Student: The target is SixA, a bacterial phosphohistidine phosphatase. Its sequence is: MDLILWRHADAEDGLPDPERKLTPKGRKQAERVAEWLRQRLPGKHAVLASPAARAQQTAEALLPNFKTVPALAPGARPKDILDAAGWPEREGTVVVVGHQPDLGRAAAYLIAGAAGSVSVKKGGLWWIASRTREEGNQTIVRAVISPDLL

The starting design is a helical minibinder of 93 residues: GLFDGLSPRDRRRARRFRRRLRHARSNAEAVRLFKEALRAVKADPGVSGEQRLAFADVALKLLAAHLRARSGDDDDSDLYHKIASYVENYLTQ

Predicted complex (target, then binder):
Amino acid sequence: MDLILWRHADAEDGLPDPERKLTPKGRKQAERVAEWLRQRLPGKHAVLASPAARAQQTAEALLPNFKTVPALAPGARPKDILDAAGWPEREGTVVVVGHQPDLGRAAAYLIAGAAGSVSVKKGGLWWIASRTREEGNQTIVRAVISPDLL
Amino acid sequence: GLFDGLSPRDRRRARRFRRRLRHARSNAEAVRLFKEALRAVKADPGVSGEQRLAFADVALKLLAAHLRARSGDDDDSDLYHKIASYVENYLTQ
């Protein structure tokens, strides 16, 4: 299974928080990363997004018919993210569009099995895979990218 | 600008809050100053619910800009969400 933890791009300030939309900069960030993903994603993949407007707009850059998952709203725990994605038993590739520090906590858990967090820049992503080996599952970091590297 | 939707009294409160933010030495202090500013507006019987919301939106924008200036752009989502949730709950009480 491949899991892509994708942070929403740059968003406007204001209230109410769930309605905050991407800035013009954020839209460009999402489009750049979406293009990078389209060149590398397999034909069959799933996109799951937080209900927050900024995550919805980020996901829209990649796939017009993504699935909204309430459990991915800001404050999602590593377990919530992994359960929503079906990690590690689900076949194929799942893209999760969510928030910091939620995604960074999930990534740290997957890599090190411990509490903590890693940085995920606005519009950036961690691409992680689970591989079945004779001695159990192996976790692989395939990529860490951000819009400014593209 | 940013203060245009505020009453004269609430503009004075927003300017005071902005000045105090410049001298805040930690994110915890900045959040305490923010909460203090919101409580002062809630305690004012002359401020309507719509005016409370307008002030809270301005104060949140000032706080967010301050926190980004201290920490950069990397980690604004969780803190901003918690602050926004505090404001929404505060205004509905």
């Amino acid at each position: 299974m491949d899991l892509i933890l994708w942070r929403h791009a740059d968003a406007e300030d204001g209230l109410p928080d769930p309605e905050r939309k991407l800035t013009p900069k954020g839209r460009k960030q999402a489009e750049r990363v979406a293009e990078w993903l389209r060149q590398r994603l397999p034909g069959k993949h799933a996109v799951l997004a937080s209900p927050a407007a900024r995550a919805q707009q980020t996901a829209e850059a990649l796939l017009p018919n993504f699935k909204t998952v309430p459990a991915l709203a800001p404050g999602a725990r590593p377990k919530d993210i992994l359960d929503a994605a079906g990690w590690p038993e689900r076949e194929g590739t799942v893209v999760v569009v969510g928030h910091q520090p939620d995604l960074g906590r999930a990534a740290a858990y997957l890599i090190a099995g411990a509490a903590g967090s890693v940085s995920v820049k606005k519009g950036g992503l961690w691409w992680i895979a689970s591989r079945t080996r004779e001695e159990g599952n192996q976790t692989i970091v395939r990529a860490v990218i951000s819009p400014d590297l593209l | 600008g940013l203060f245009d939707g505020l009453s004269p009294r609430d503009r004075r409160r927003a300017r005071r809050f902005r000045r105090r933010l410049r001298h805040a030495r930690s994110n915890a202090e900045a959040v305490r100053l923010f909460k203090e500013a919101l409580r002062a507006v809630k305690a004012d019987p002359g401020v309507s619910g719509e005016q409370r919301l307008a002030f809270a939106d301005v104060a949140l924008k000032l706080l967010a800009a301050h926190l980004r200036a201290r920490s950069g752009d990397d980690d604004d989502s969780d803190l901003y969400h918690k602050i926004a949730s505090y404001v929404e709950n505060y205004l509905t009480q």

What is the site like?

Tutor: It is mostly loops, with some helix. It includes the target's stretch from Asp13 to Asp17, along with Pro74, Pro101 and the basic Arg7, Arg20, Arg54, Lys121 and Lys122. All structures and binding effects here are computed, and would need experiments to confirm them.

Student: The first candidate makes Asp75Ser, Asp76Asn and Asp78Asn in a binder loop. Asp75 grazes target Arg7, Asp76 forms a salt bridge with Lys122, and Asp78 rests against Pro101. Is this favourable or unfavourable?

Tutor: Unfavourable, by prediction, so the starting design remains the reference, meaning the best so far. No reliable binding pose emerges. Removing negative charge near basic target residues may be the cost, but the edits can't be judged separately.

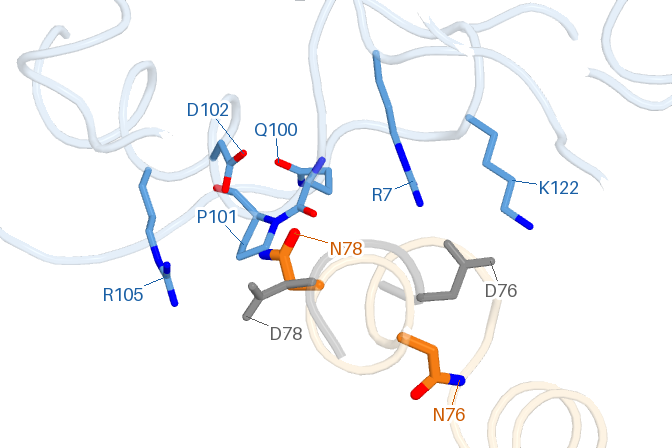
Binder edits Asp78Asn and Asp76Asn are overlaid on the reference pose near target Arg7, Pro101 and Lys122, with old side chains gray, new ones orange and target residues blue. In every panel, a dashed line is a polar contact in that particular model; the text counts only contacts that most of the models share.

Student: Are Leu53Lys, Ala56Val and Asp73Glu neutral together? Leu53 and Ala56, in binder helix 3, brush target Leu15, while loop residue Asp73 lightly touches Arg7, Lys25 and Lys122.

Tutor: No, they are predicted to be detrimental. The candidate has no trustworthy placement, and such faint original contacts don't explain why.

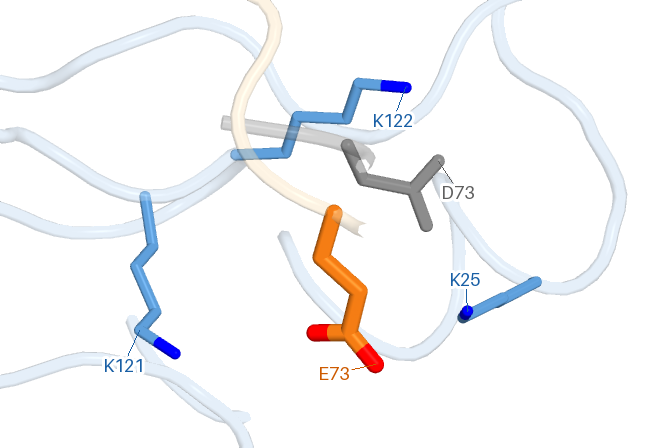
Asp73Glu is overlaid on the reference pose beside target Lys25, Lys121 and Lys122.

Student: Tyr80, in binder helix 4, lies against target Asp13 and Arg20 and hydrogen-bonds to the Gly14 backbone. Does Tyr80Trp make a weaker binder?

Tutor: Yes, a weaker one is expected, with an uncertain pose. Tryptophan is bulkier and lacks tyrosine's hydroxyl, so it may fit this polar spot poorly.

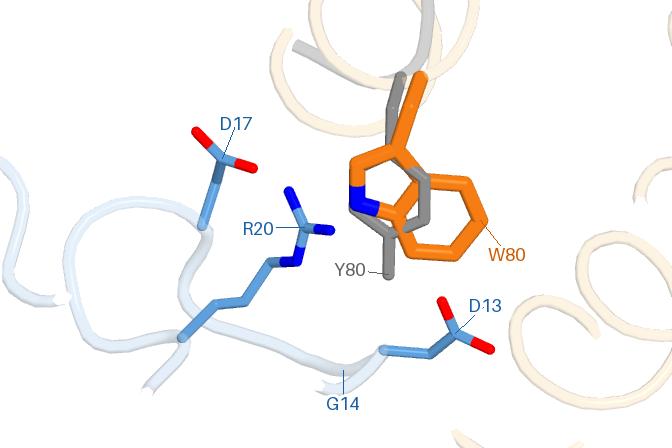
Tyr80Trp is shown with target Asp13, Gly14, Asp17 and Arg20.

Student: Binder Arg68, in helix 3, forms a salt bridge with target Asp13. Loop residue Asp74 skims target Ser119 and Lys121, and Val87 in helix 4 skims Leu15. Do Arg68Ala, Asp74Glu and Val87Met help or hurt?

Tutor: They hurt predicted binding, and no clear pose results. Alanine cannot keep the salt bridge, a plausible cause, though the other edits may contribute.

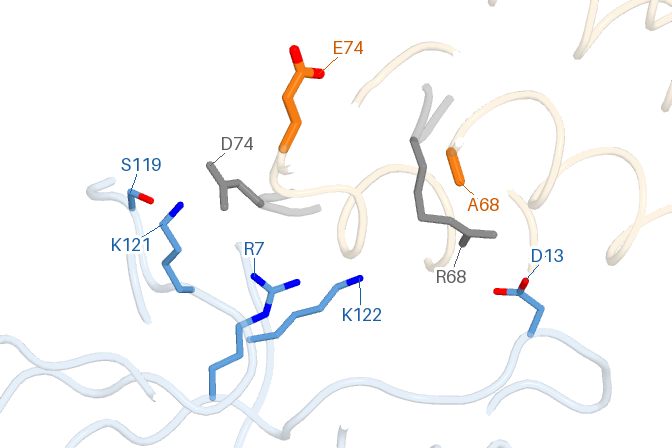
Arg68Ala and Asp74Glu appear with target Asp13, Ser119 and Lys121.

Student: Is combining Tyr80Ser, Ala84Val and Glu88Asp in binder helix 4 neutral? Tyr80 meets target Asp13, Gly14 and Arg20, Ala84 sits against Asp17, and Glu88 hydrogen-bonds to Asp17's backbone.

Tutor: Yes, about neutral as modelled, so the reference stays. The pose shifts, and Ser80 and Asp88 make no lasting contact, while Val84 still meets Asp17. Binder His81 loses its hydrogen bond to Asp17, but binder Asp78 gains a salt bridge with target Arg105, perhaps offsetting the losses.

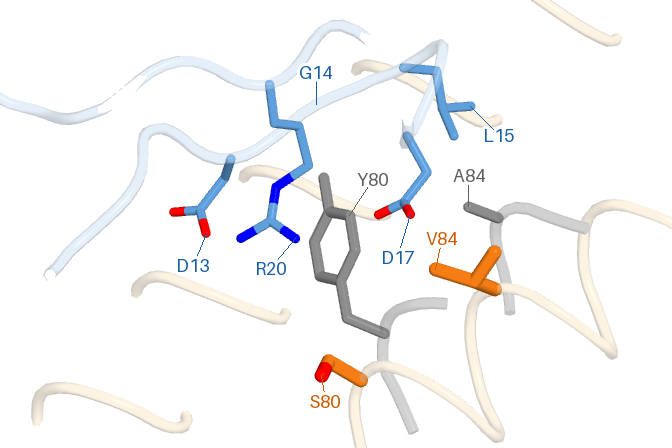
Tyr80Ser and Ala84Val appear with target Asp13, Gly14, Asp17 and Arg20.

Student: Would Arg68Pro alone, replacing the binder's salt-bridge partner for target Asp13, weaken binding?

Tutor: Yes, it is computed to be weaker, with no dependable pose. Proline removes the positive charge and can also distort a helix, so either effect could be responsible.

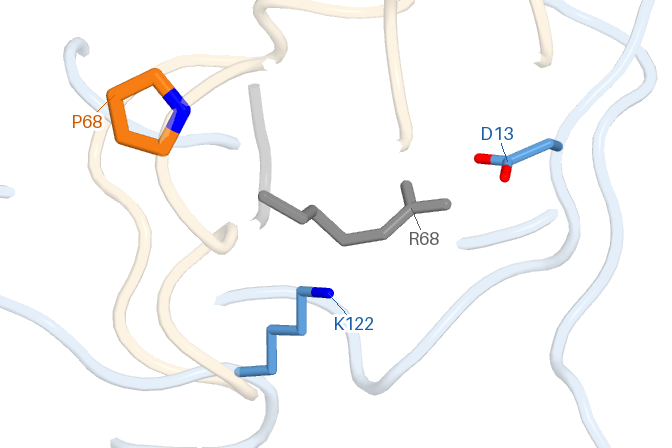
Arg68Pro is overlaid on the reference pose near target Asp13 and Lys122.

Student: Tyr80Asn replaces the binder's ring beside target Asp13, Gly14 and Arg20 with a small amide. Favourable or unfavourable?

Tutor: Strongly favourable in the prediction, and this candidate becomes the reference. Asn80 keeps tyrosine's contacts and adds a hydrogen bond to target Asp17. Elsewhere, binder Asp57 now nestles against target Leu15, and the backbones of binder Asp75 and Ser77 hydrogen-bond to Arg7, although Glu88 loses its bond to the target. A compact amide that both donates and accepts hydrogen bonds probably lets the binder settle more snugly.

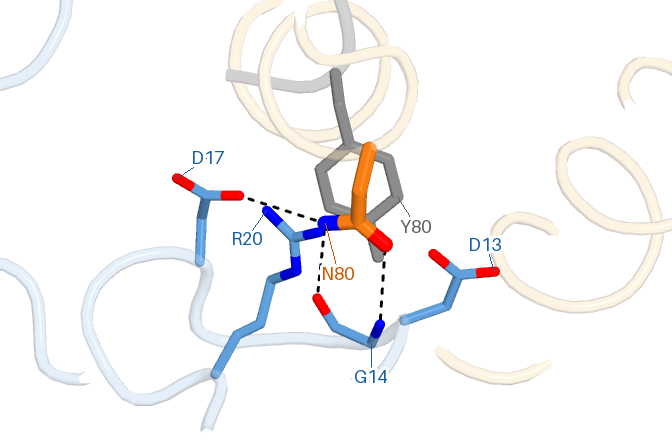
Tyr80Asn is shown with target Asp13, Gly14, Asp17 and Arg20.

Student: With Asn80 carried forward, are Leu53Ala, Lys61Arg and Ala84Gly neutral? In binder helix 3, Leu53 grazes target Leu15 and Lys61 lies along Asp13 and Gly14. Binder Ala84 meets Asp17.

Tutor: No, they are predicted to be highly detrimental, leaving no convincing pose. Glycine may loosen helix 4 and arginine may crowd the target loop, but neither is tested alone.

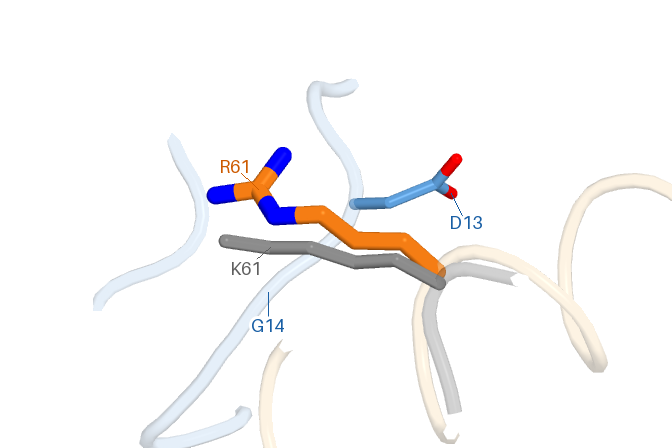
Lys61Arg appears beside target Asp13 and Gly14.

Student: Binder Asp75 bonds to target Arg7 through its backbone and pairs with Lys121. Binder His81 hydrogen-bonds to Asp17 and touches Pro74, and Ala84 also contacts Asp17. Do Asp75Gln, His81Leu and Ala84Asn weaken binding?

Tutor: Yes, expected binding is far weaker, and the placement is unresolved. Glutamine lacks the charge for a salt bridge and leucine's side chain cannot hydrogen-bond, so several losses may add up.

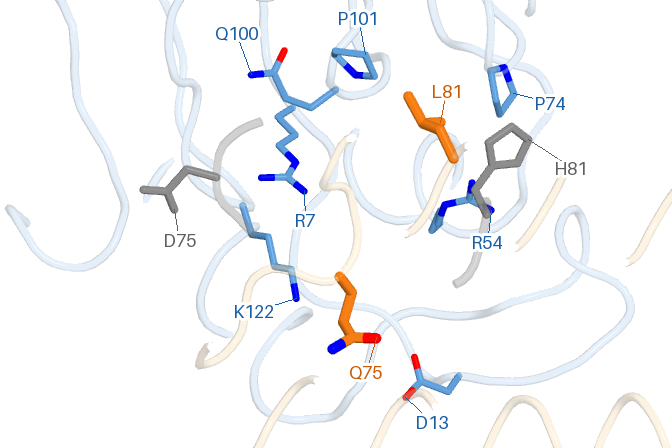
His81Leu and Asp75Gln are overlaid on the reference pose near target Arg7, Arg54 and Pro74.

Student: Which way do Asp75Pro, Asp76Glu and Asp78Ser move binding? In this binder loop, Asp75 holds target Arg7 and Lys121, and Asp76 brushes Gln100, Pro101, Val118 and Ser119. Asp78 now forms salt bridges with target Arg20 and Arg54, close to the like-charged Asp17.

Tutor: The prediction is strongly unfavourable, without a reliable pose. Lost salt bridges or a loop reshaped by proline could each account for it.

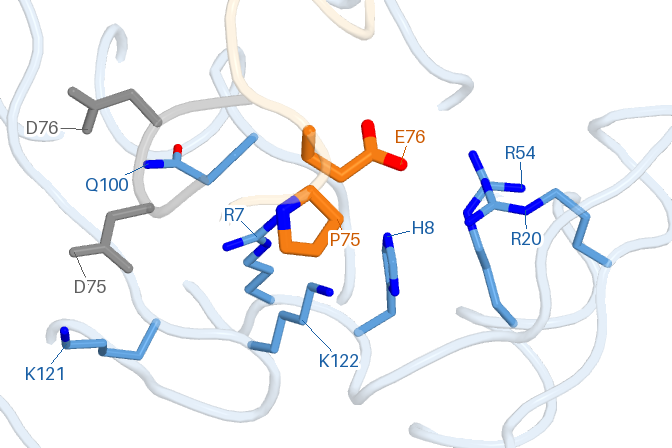
Asp76Glu and Asp75Pro are overlaid on the reference pose near target Arg7, Gln100 and Lys121.

Student: Arg9, in binder helix 1, has no consistent contact with the target. Is Arg9Glu neutral?

Tutor: Yes, essentially neutral as computed, and it isn't kept. Glu9 makes no stable contact either, so the charge reversal is probably too distant to matter.

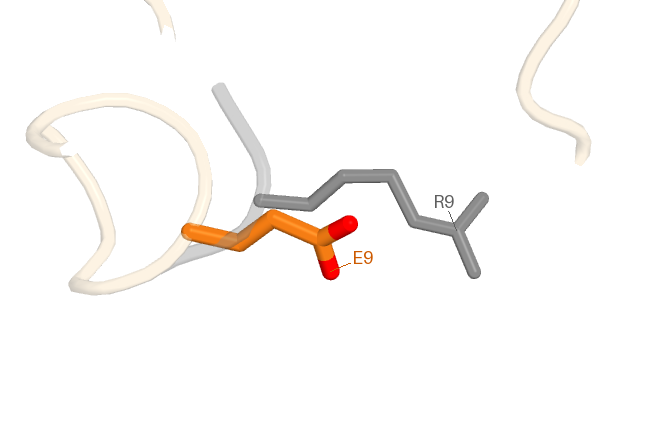
Arg9Glu is shown with no target residue near enough to draw.

Student: Does Asp78Leu alone make a weaker binder? It replaces the loop aspartate that pairs with target Arg20 and Arg54.

Tutor: Yes, much weaker by prediction, with no credible pose. Leucine offers those arginines no countercharge, which suggests that the salt bridges outweigh any repulsion from target Asp17.

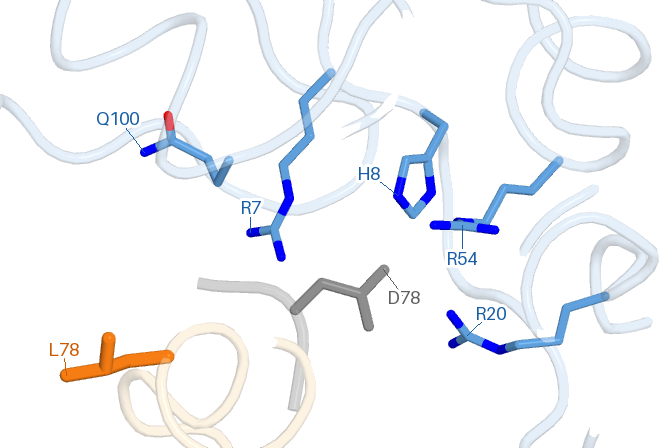
Asp78Leu is overlaid on the reference pose among target Arg7, His8, Arg20 and Arg54.

Student: Asp57, in binder helix 3, leans on target Leu15 and hydrogen-bonds to its backbone. Is Asp57Glu favourable or unfavourable?

Tutor: Very unfavourable, as modelled, and the binder can't be placed with confidence. The charge is unchanged, so the extra methylene probably spoils the geometry of that backbone bond.

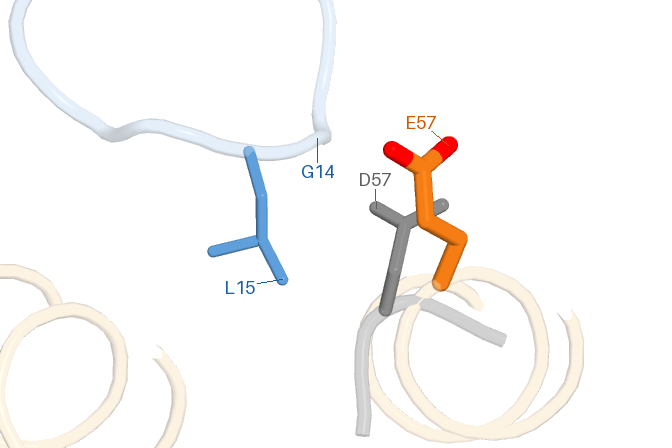
Asp57Glu appears beside target Gly14 and Leu15.

Student: Binder Asn80 touches target Asp13 and Arg20 and hydrogen-bonds to Gly14 and Asp17. Is Asn80Ala a neutral edit?

Tutor: No, it is severely detrimental to predicted binding. Ala80 only grazes Asp13, Asp17 and Arg20, and binder Ser77 loses its bond to Arg7. Binder Ala64, Asp73 and Asp74 gain contacts with target Asp13, Lys25 and Lys121 respectively, but these don't compensate. Asparagine's advantage seems to need its amide as well as its small size.

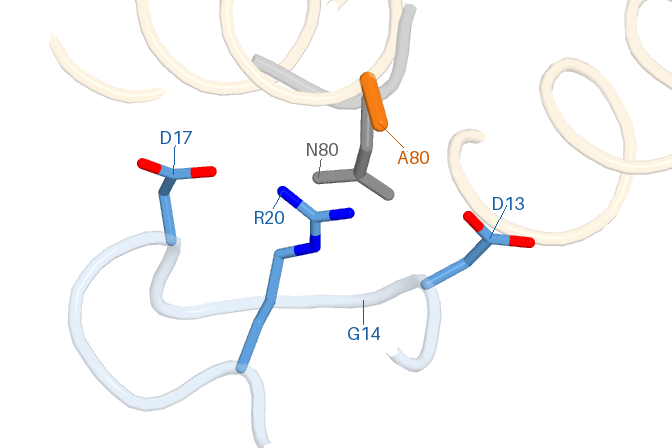
Asn80Ala is shown with target Asp13, Gly14, Asp17 and Arg20.

Student: Asn27Pro, Ala65Pro and Thr92Ala fall in binder helices 2, 3 and 4, and none of the old residues keeps contact with the target. Is this candidate weaker?

Tutor: It is predicted to be stronger, in fact, and becomes the reference. Pro65 just brushes target Asp13, while Pro27 and Ala92 make no persistent contact. The contacts don't explain the gain. A subtle change in binder shape is possible, but no single edit can be credited.

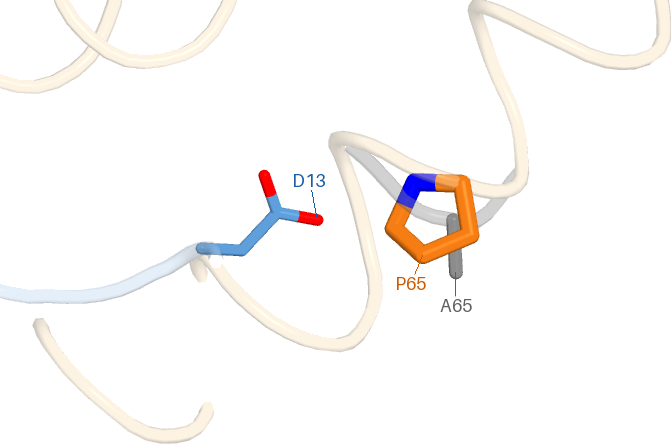
Ala65Pro appears beside target Asp13.

Student: In that reference, binder Asp57 holds target Leu15, Arg68 pairs with Asp13 near the like-charged Lys122, and Asp74 has no regular partner. Are Asp57Val, Arg68Tyr and Asp74Glu favourable or unfavourable?

Tutor: Strongly unfavourable, as computed, with no secure pose. Valine's side chain cannot hydrogen-bond to Leu15's backbone and tyrosine cannot form the salt bridge, so both losses may contribute.

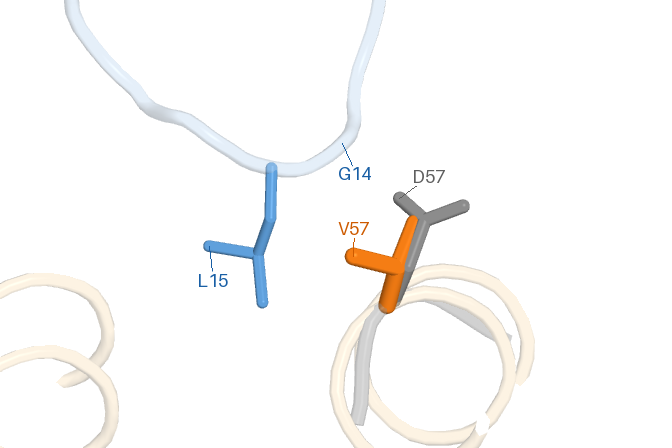
Asp57Val is overlaid on the reference pose beside target Gly14 and Leu15.

Student: Which design is best overall?

Tutor: The one carrying Asn27Pro, Ala65Pro, Tyr80Asn and Thr92Ala. It is predicted to bind far better than the start, with a confidently modelled interface. Its sequence is: GLFDGLSPRDRRRARRFRRRLRHARSPAEAVRLFKEALRAVKADPGVSGEQRLAFADVALKLLAPHLRARSGDDDDSDLNHKIASYVENYLAQ

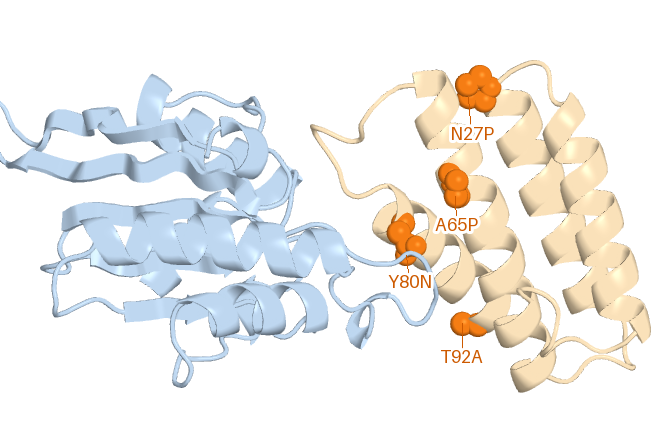
The final complex shows the target in pale blue and the binder in pale orange, with side chains that differ from the start as orange spheres.

Student: So what does this target want from a binder?

Tutor: The predictions favour short polar side chains fitted closely to the target's Asp13 to Asp17 stretch and the neighbouring arginines. Single edits give the clearest evidence. Binder position 80 does best with asparagine, which bonds to Gly14 and Asp17, while tyrosine, tryptophan and alanine all fare worse. Position 78 favours an aspartate facing Arg20 and Arg54, and position 57 an aspartate at Leu15's backbone, where even glutamate is costly.

The rest of the modelled interface uses the binder's hydrophobic Leu60 and long Lys61 against the target loop, positive Arg68 at Asp13, hydrogen-bonding His81 at Asp17, and small Ala84 beside it. Those preferences are less certain, since Leu60 is never edited and the others change only in groups or, for Arg68, alone to proline.

The predictions argue against bulk at position 80, extra length at 57, proline at 68 and stripping negative charge from the loop around 78. They also leave room for gains outside the main contacts, even from a set of edits that includes prolines.